# Refining a minibinder against a bacterial nucleotidyltransferase

The starting design was a 63-residue minibinder that laid its first strand alongside a strand of its target, a bacterial nucleotidyltransferase. Nothing was measured in a lab: every structure and outcome here came from computational prediction.

Target sequence: MKNTILISKDFREFAELLEKNGVKYLIIGGFAVNFHGYPRYTKDIDIWIMIGEANIHKLLSALNGFGFGSLGLKAEDFFNTENIVQLGYEPNRIDLLVSVDGLNFDEAYAKKNVYEIDGVKLNFLSIDDLITAKDTSARPQDLADSDFLKKLKEKSKKK

Starting binder: MYRRVDHDPVYRELMRRYLAAEAEGRYTIDVVLIQWTRTGRLLRLTVLETDRRGNRELHTHDN

In silico complex, binder last:
């Protein structure tokens, strides 16, 4: 039933390592838009990592298991909400963020959508929080995403 | 949510140099790590160079 979401082998492996290490995270951005039913092109996967000493050390363990241990990433690279880290090779790049304007991680995480594909759990930002994030960002593509998602929600309410 | 690093002058100059070297055919270039601030300022760039023999070398630039 949920076979409209295709993930690369590299991302599947990374997601398995995030889960194995107990990392709290949420998939956001264009891939989350795809998950909620808007199948527009998106290239990179955006992941919102919970900031916090224990979670960041679990993230570093996952990154080491994925083969990025030699890149010299440190916990302090992830404690600054201003920092963004992009990893990987074309076409399978992953952006790691520790803040999303307009949202609180704990509140968003409590509302997450958990999706399982091929035995891998994926944690997606809820449609409501995705709309909020897109409206706060307010770039043309973000507003287009938000408009489409709002229409999807309105269809659901008519039932 | 945040600015991309594409317009940062340090990033652009580093990438110009790497892409020029790749175009000359001596190396292939893979960007493997970029760190930047939400305002678009480069913090770190790591590039993997692979020469014609397949030898690989990582180059890290801190800003």

Binder residues Val32, Ile34, Trp36 and Arg38 formed backbone hydrogen bonds with target Gly88, Gln86, Ile84 and Glu82, respectively. Binder Leu33 rested on a hydrophobic patch of target Leu71, Leu73 and Leu87, while the binder's N-terminal loop reached the acidic target residues Asp46 and Asp95. Below, residues belong to the binder unless marked as the target's.

## Round 1: Tyr2Trp, Val31Arg and Thr46Val

Tyr2 hydrogen-bonded to target Asp46, Asp95 and Arg139 and lay against target Ile84 and Leu97. The Val31 backbone bonded to target Arg93, and Thr46, on the second strand, grazed target Leu71.

Together, the replacements ranked far better and became the running best. The pose shifted: Trp2 touched target Ile84, Arg31 met target Phe68 and the Phe66 backbone, and Val46 settled against target Leu71. Helix residues Met15 and Leu19 reached target Tyr89, and Asp6 formed a salt bridge with target Arg93. The new hydrophobic packing probably helped, though no single replacement could be credited.

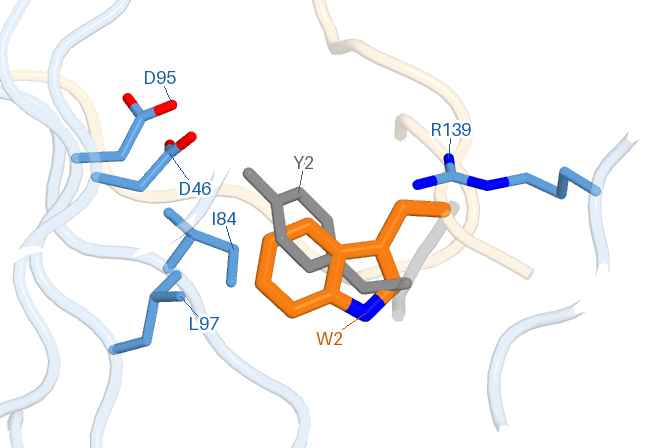
Tyr2Trp near target Asp46, Ile84 and Asp95, with the old side chain gray, the new one orange and target residues blue. Dashes in these pictures mark polar contacts in a single prediction; only those that persist from model to model count as bonds in the text.

## Round 2: Ile34His

Ile34, midway along the paired strand, lay against target Gln86 and bonded to its backbone. The predicted effect of histidine was negative. It kept those contacts and added a hydrogen bond to target Gln86, but Trp36 lost its own bond to that residue, suggesting competition for one partner.

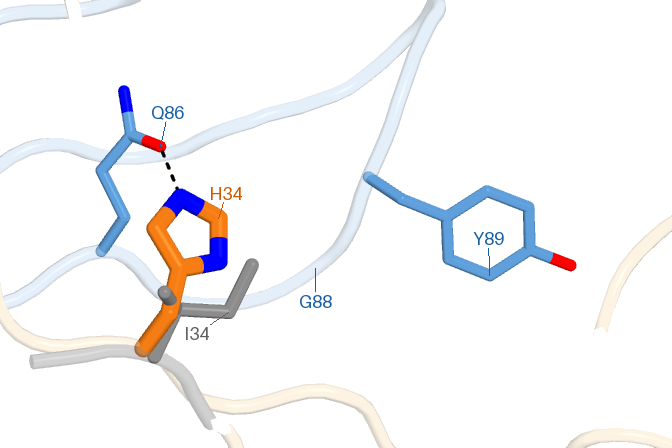
Ile34His with target Gln86, Gly88 and Tyr89.

## Round 3: Thr37Arg

Thr37, at the strand's end, only brushed target Glu82 and Asn83. Arginine ranked about the same and was not kept. It leaned on target Glu82 without forming a salt bridge, which may be why the opposite charges brought no gain.

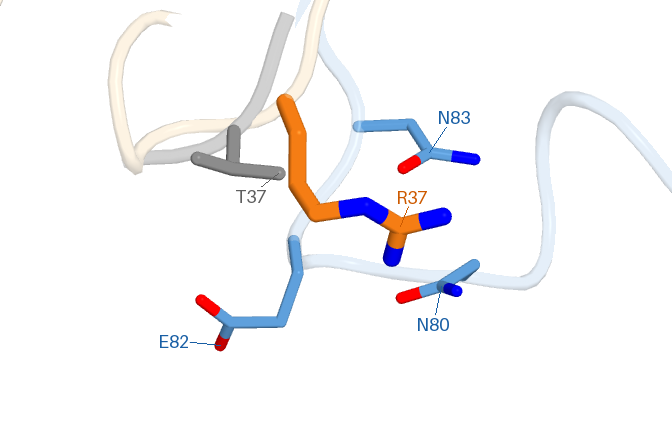
Thr37Arg beside target Asn80, Glu82 and Asn83.

## Round 4: Met1Asp

In the running best, the terminal Met1 made only glancing contact with target Arg139. The predicted effect was neutral, and methionine stayed. Aspartate was just as detached, apparently making little use of the nearby positive charge.

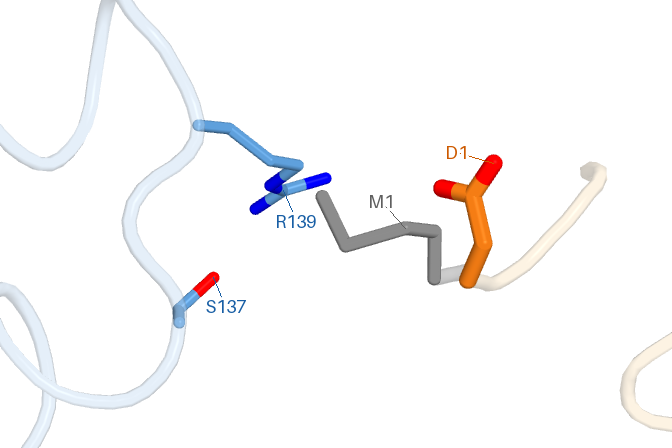
Met1Asp near target Ser137 and Arg139.

## Round 5: Val32Ile

Val32 paired with the backbone of target Gly88 and sat against target Tyr89. Isoleucine was predicted to impair binding. It made the same contacts, so these did not explain the cost of one extra carbon.

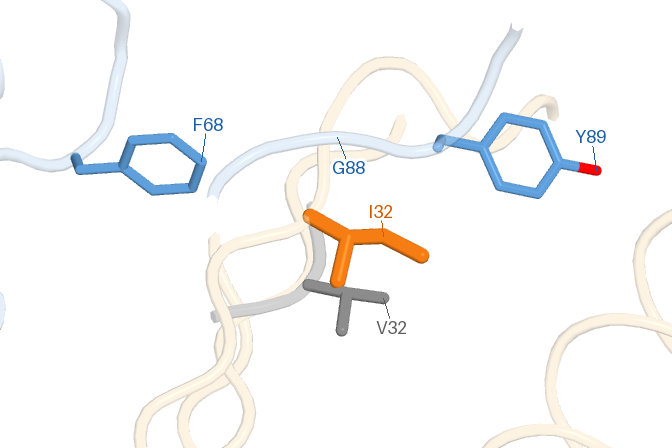
Val32Ile with target Phe68, Gly88 and Tyr89.

## Round 6: Ile29Ala, Leu33Val and Val46Ile

Among these strand residues, Ile29 skimmed target Tyr89, Leu33 touched target Phe68, Leu73 and Leu87, and Val46 met target Leu71. The combination ranked level with the running best and was set aside.

Ala29 had no lasting contact, Val33 exchanged target Leu87 for Leu71, and Ile46 remained on target Leu71. The patch seemed to accept another arrangement of aliphatic side chains, although gains and losses could have cancelled.

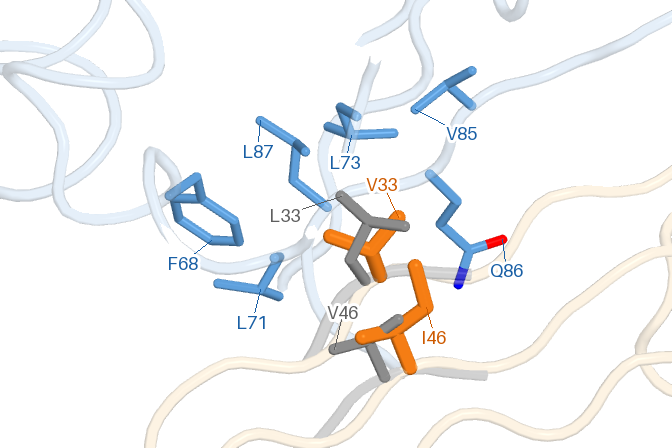
Leu33Val and Val46Ile with target Phe68, Leu71, Leu73 and Leu87.

## Round 7: Leu58Trp

Leu58, on the third strand, rested on target Leu71. Tryptophan left predicted binding essentially unchanged and was not adopted. It gave up that packing and merely grazed target Gly67, suggesting a peripheral position.

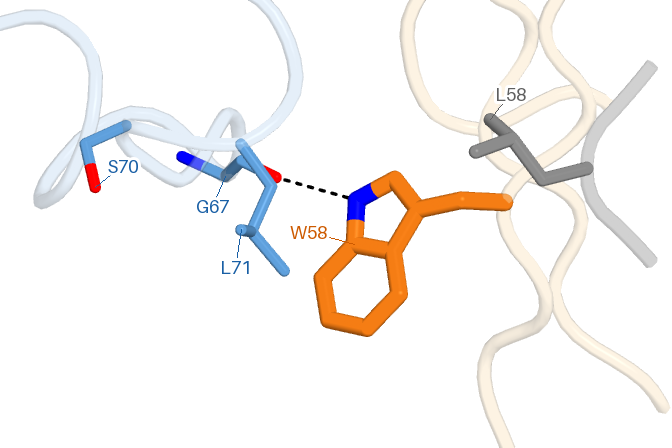
Leu58Trp near target Gly67, Ser70 and Leu71.

## Round 8: Met15Arg

From the helix, Met15 touched target Tyr89. The replacement ranked about the same, so methionine remained. Arginine preserved the contact and added a salt bridge to target Glu90, whose benefit may have been offset by the cost of stripping water from the charges.

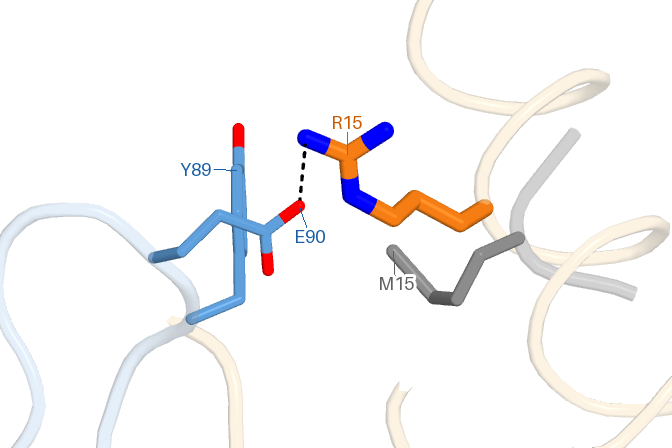
Met15Arg beside target Tyr89 and Glu90.

## Round 9: Ile34Thr

Ile34 still met target Gln86 through both packing and backbone pairing. Threonine was predicted to improve binding and entered the running best.

Only the backbone pairing remained at this position. Elsewhere, Met1 gained contacts with target Asp101 and Ser137, and Trp2 with target Asp95, while a few others lapsed. Unlike histidine, threonine is small and retains isoleucine's strand-favoring beta branch, which may have let the interface settle differently.

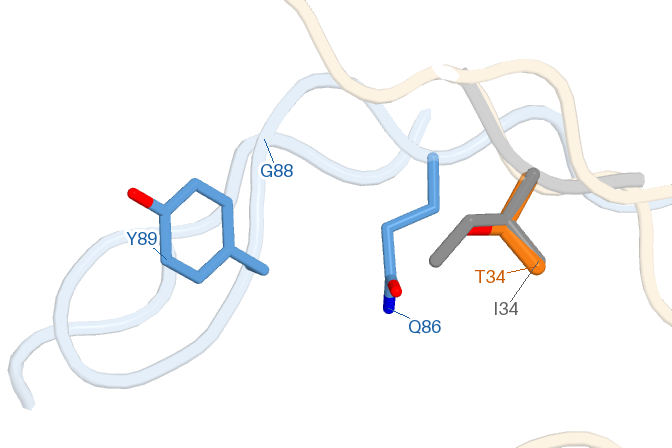
Ile34Thr with target Gln86, Gly88 and Tyr89.

## Round 10: Arg38Pro

Arg38, in the loop after the paired strand, bonded to the backbones of target Glu82 and Ser99 and lay across target Glu82 and Ile84. Proline ranked worse. Only the packing against target Glu82 survived, probably because proline has neither a backbone NH to donate nor arginine's reach.

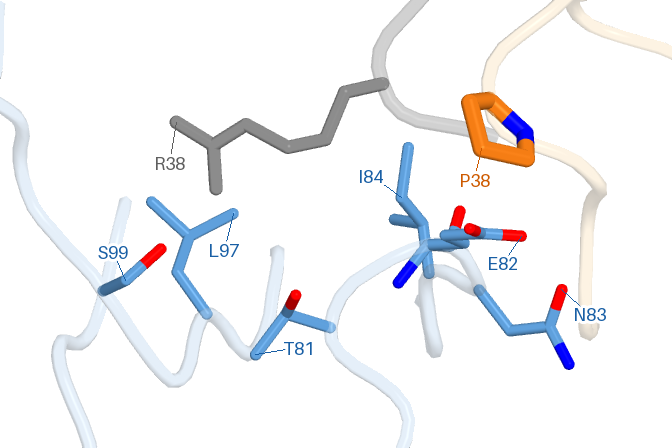
Arg38Pro near target Glu82, Ile84 and Ser99.

## Round 11: Arg38Ala

The same arginine, spanning target Glu82, Ile84 and Ser99, was next replaced by alanine. The predicted effect was strongly negative. Alanine touched only target Glu82 and lost both hydrogen bonds, suggesting that the long side chain had also steadied the backbone pairing. The contacts did not explain why it fared worse than proline.

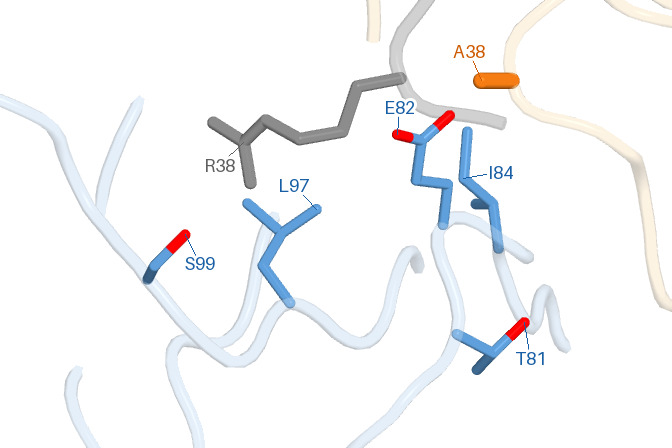
Arg38Ala with target Glu82, Ile84 and Ser99.

## Round 12: Arg38Leu

Leucine then took the place of Arg38 beside target Glu82, Ile84 and Ser99. It was predicted to impair binding. Backbone pairing and packing persisted, but the bond to target Ser99 disappeared, so arginine's polar tip probably mattered as well. All three replacements here also cost Met1 its contacts with target Asp101 and Ser137.

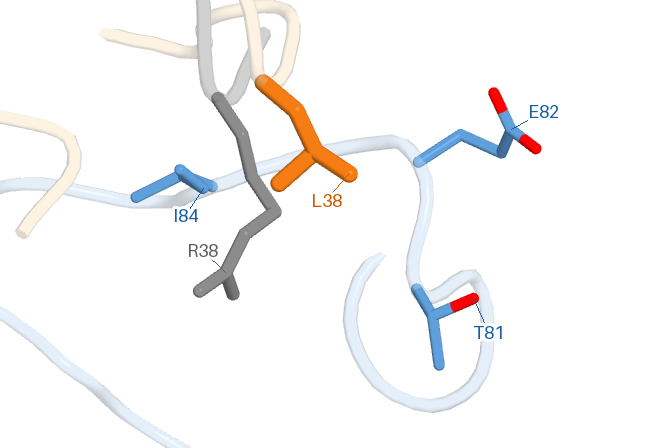
Arg38Leu near target Thr81, Glu82 and Ile84, with the old binder laid onto the new pose.

## Round 13: Val46Leu

Val46 reached from the second strand to target Leu71. Leucine ranked far worse. Despite being larger, it held no steady contact with the target. Valine and isoleucine had both packed there, suggesting that a beta-branched shape mattered alongside hydrophobicity.

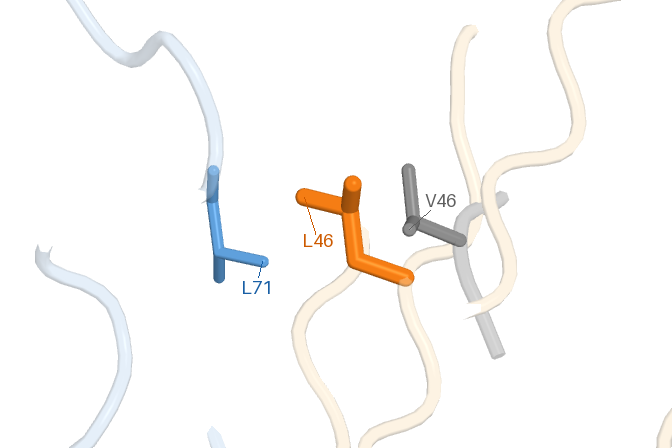
Val46Leu beside target Leu71.

## Round 14: Gln35Asn

Gln35, on the paired strand, hydrogen-bonded to target Asp77. The predicted effect was neutral, and glutamine was retained. The shorter asparagine lost that bond and only skimmed target Asp77, Ile84 and Val85. Either the bond contributed little or new packing by Trp2 and Arg31 may have compensated.

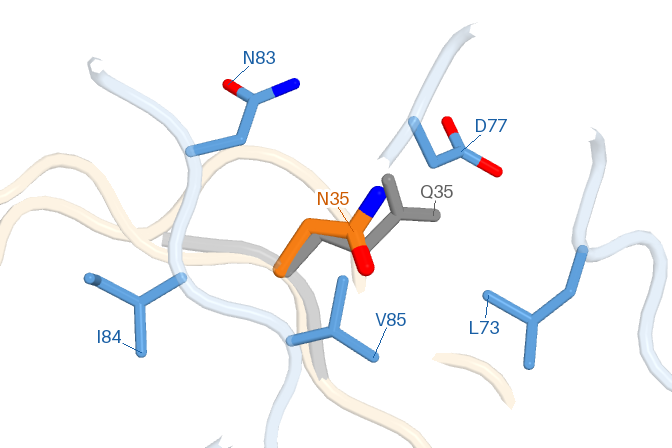
Gln35Asn with target Asp77, Ile84 and Val85.

## Round 15: Trp2Arg, Arg3Tyr and Leu58Glu

Trp2 lay against target Ile84 and Asp95, Arg3 touched the like-charged target Arg139, and Leu58 now only brushed target Ser70 and Leu71. The set was predicted to impair binding greatly.

Arg2 nevertheless formed salt bridges with target Asp44, Asp46 and Asp95, Tyr3 met target Ile84, and Glu58 bonded to target Ser70. Arg4 lost its packing against target Asp44, so Arg2 may have competed with it for the acidic patch. The blame could not be assigned to one replacement.

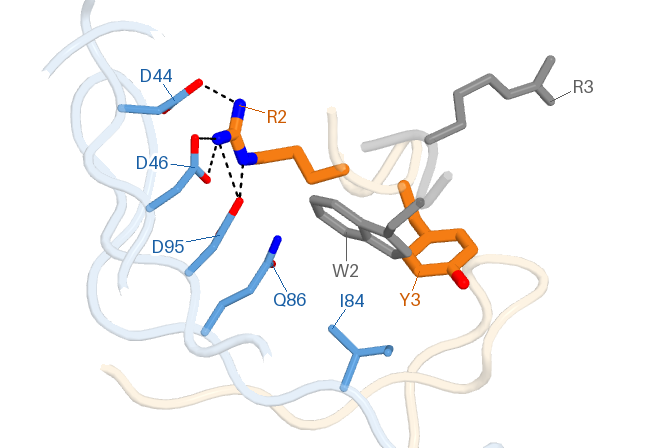
Trp2Arg and Arg3Tyr near target Asp44, Asp46, Ile84 and Asp95, with the old binder overlaid on the new pose.

## Round 16: Arg31Val, Thr34Ile and Thr37Arg

Arg31 contacted target Gly67 and Phe68, Thr34 paired with target Gln86, and Thr37 grazed target Glu82 and Ile84. This trio ranked about the same and was not carried forward.

The pose moved, however. Val31 now paired with target Gly88, Ile34 touched target Asp77 and Asn83, and Arg37 took up contacts with target Glu82, Ile84 and Ser99. The strand had apparently slipped by one residue, letting another valine and arginine fill the roles of Val32 and Arg38.

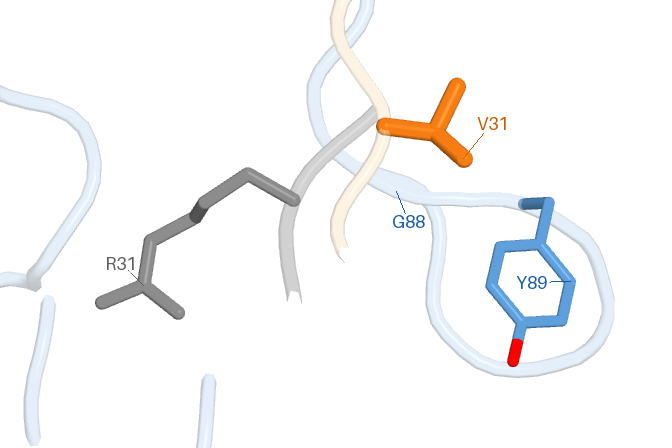
Arg31Val with target Gly88 and Tyr89, with the old binder superimposed on the new pose.

## Round 17: Trp36Tyr

Trp36 paired with the backbone of target Ile84, and both touched and hydrogen-bonded to target Gln86. The predicted effect of tyrosine was positive, and it joined the running best.

Tyr36 kept the pairing, packed against target Ile84 and hydrogen-bonded to target Asp95. Trp2 left that aspartate for target Ile28, Asp46 and Leu97. The hydroxyl likely suited the carboxylate, and the smaller ring may have given Trp2 room to settle.

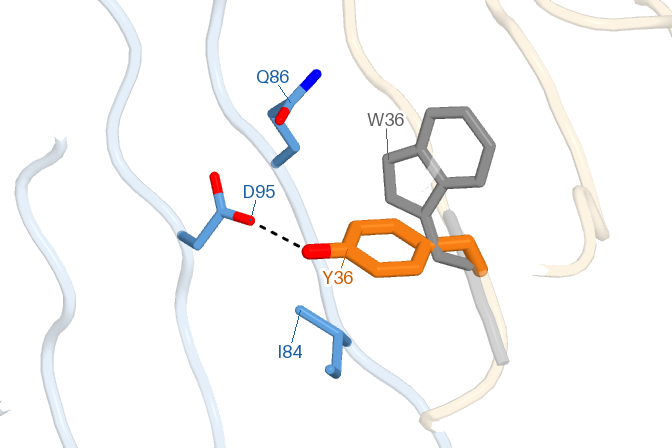
Trp36Tyr with target Ile84, Gln86 and Asp95.

## The final design

The best design overall carried Tyr2Trp, Val31Arg, Ile34Thr, Trp36Tyr and Thr46Val. It ranked far better than the start, with a confidently predicted interface.

Final binder: MWRRVDHDPVYRELMRRYLAAEAEGRYTIDRVLTQYTRTGRLLRLVVLETDRRGNRELHTHDN

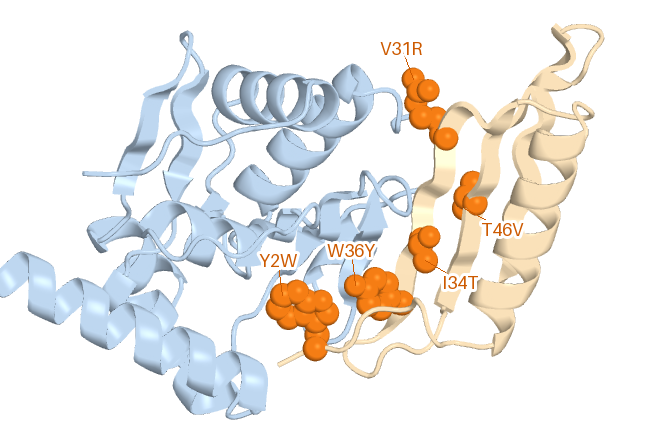
The final complex, with the target pale blue, the binder pale orange and side chains that differ from the start as orange spheres.

## What this target wants from a binder

The predictions favored backbone pairing along target Glu82 to Gly88 through binder positions 32, 34, 36 and 38. They preferred valine at 32 against target Tyr89, a small threonine at 34, tyrosine at 36 to reach target Asp95, and arginine at 38 to reach target Ser99 and Asp101.

Around that strand, the favored models covered target Phe68, Leu71 and Leu73 with Arg31, an aliphatic residue at 33 and a beta-branched hydrophobic one at 46. Helix positions 15 and 19 packed against target Tyr89. At the N-terminus, aromatic Trp2 met target Ile28, Ile84 and Leu97, while Arg4 supplied the positive charge for target Asp44, Asp46 and Asp95.

The predictions argued against isoleucine at 32, histidine at 34, leucine at 46, giving up Arg38, and combining Trp2Arg, Arg3Tyr and Leu58Glu. Extra salt bridges or hydrogen bonds did not reliably improve predicted binding, and side-chain shape appeared to matter at least as much.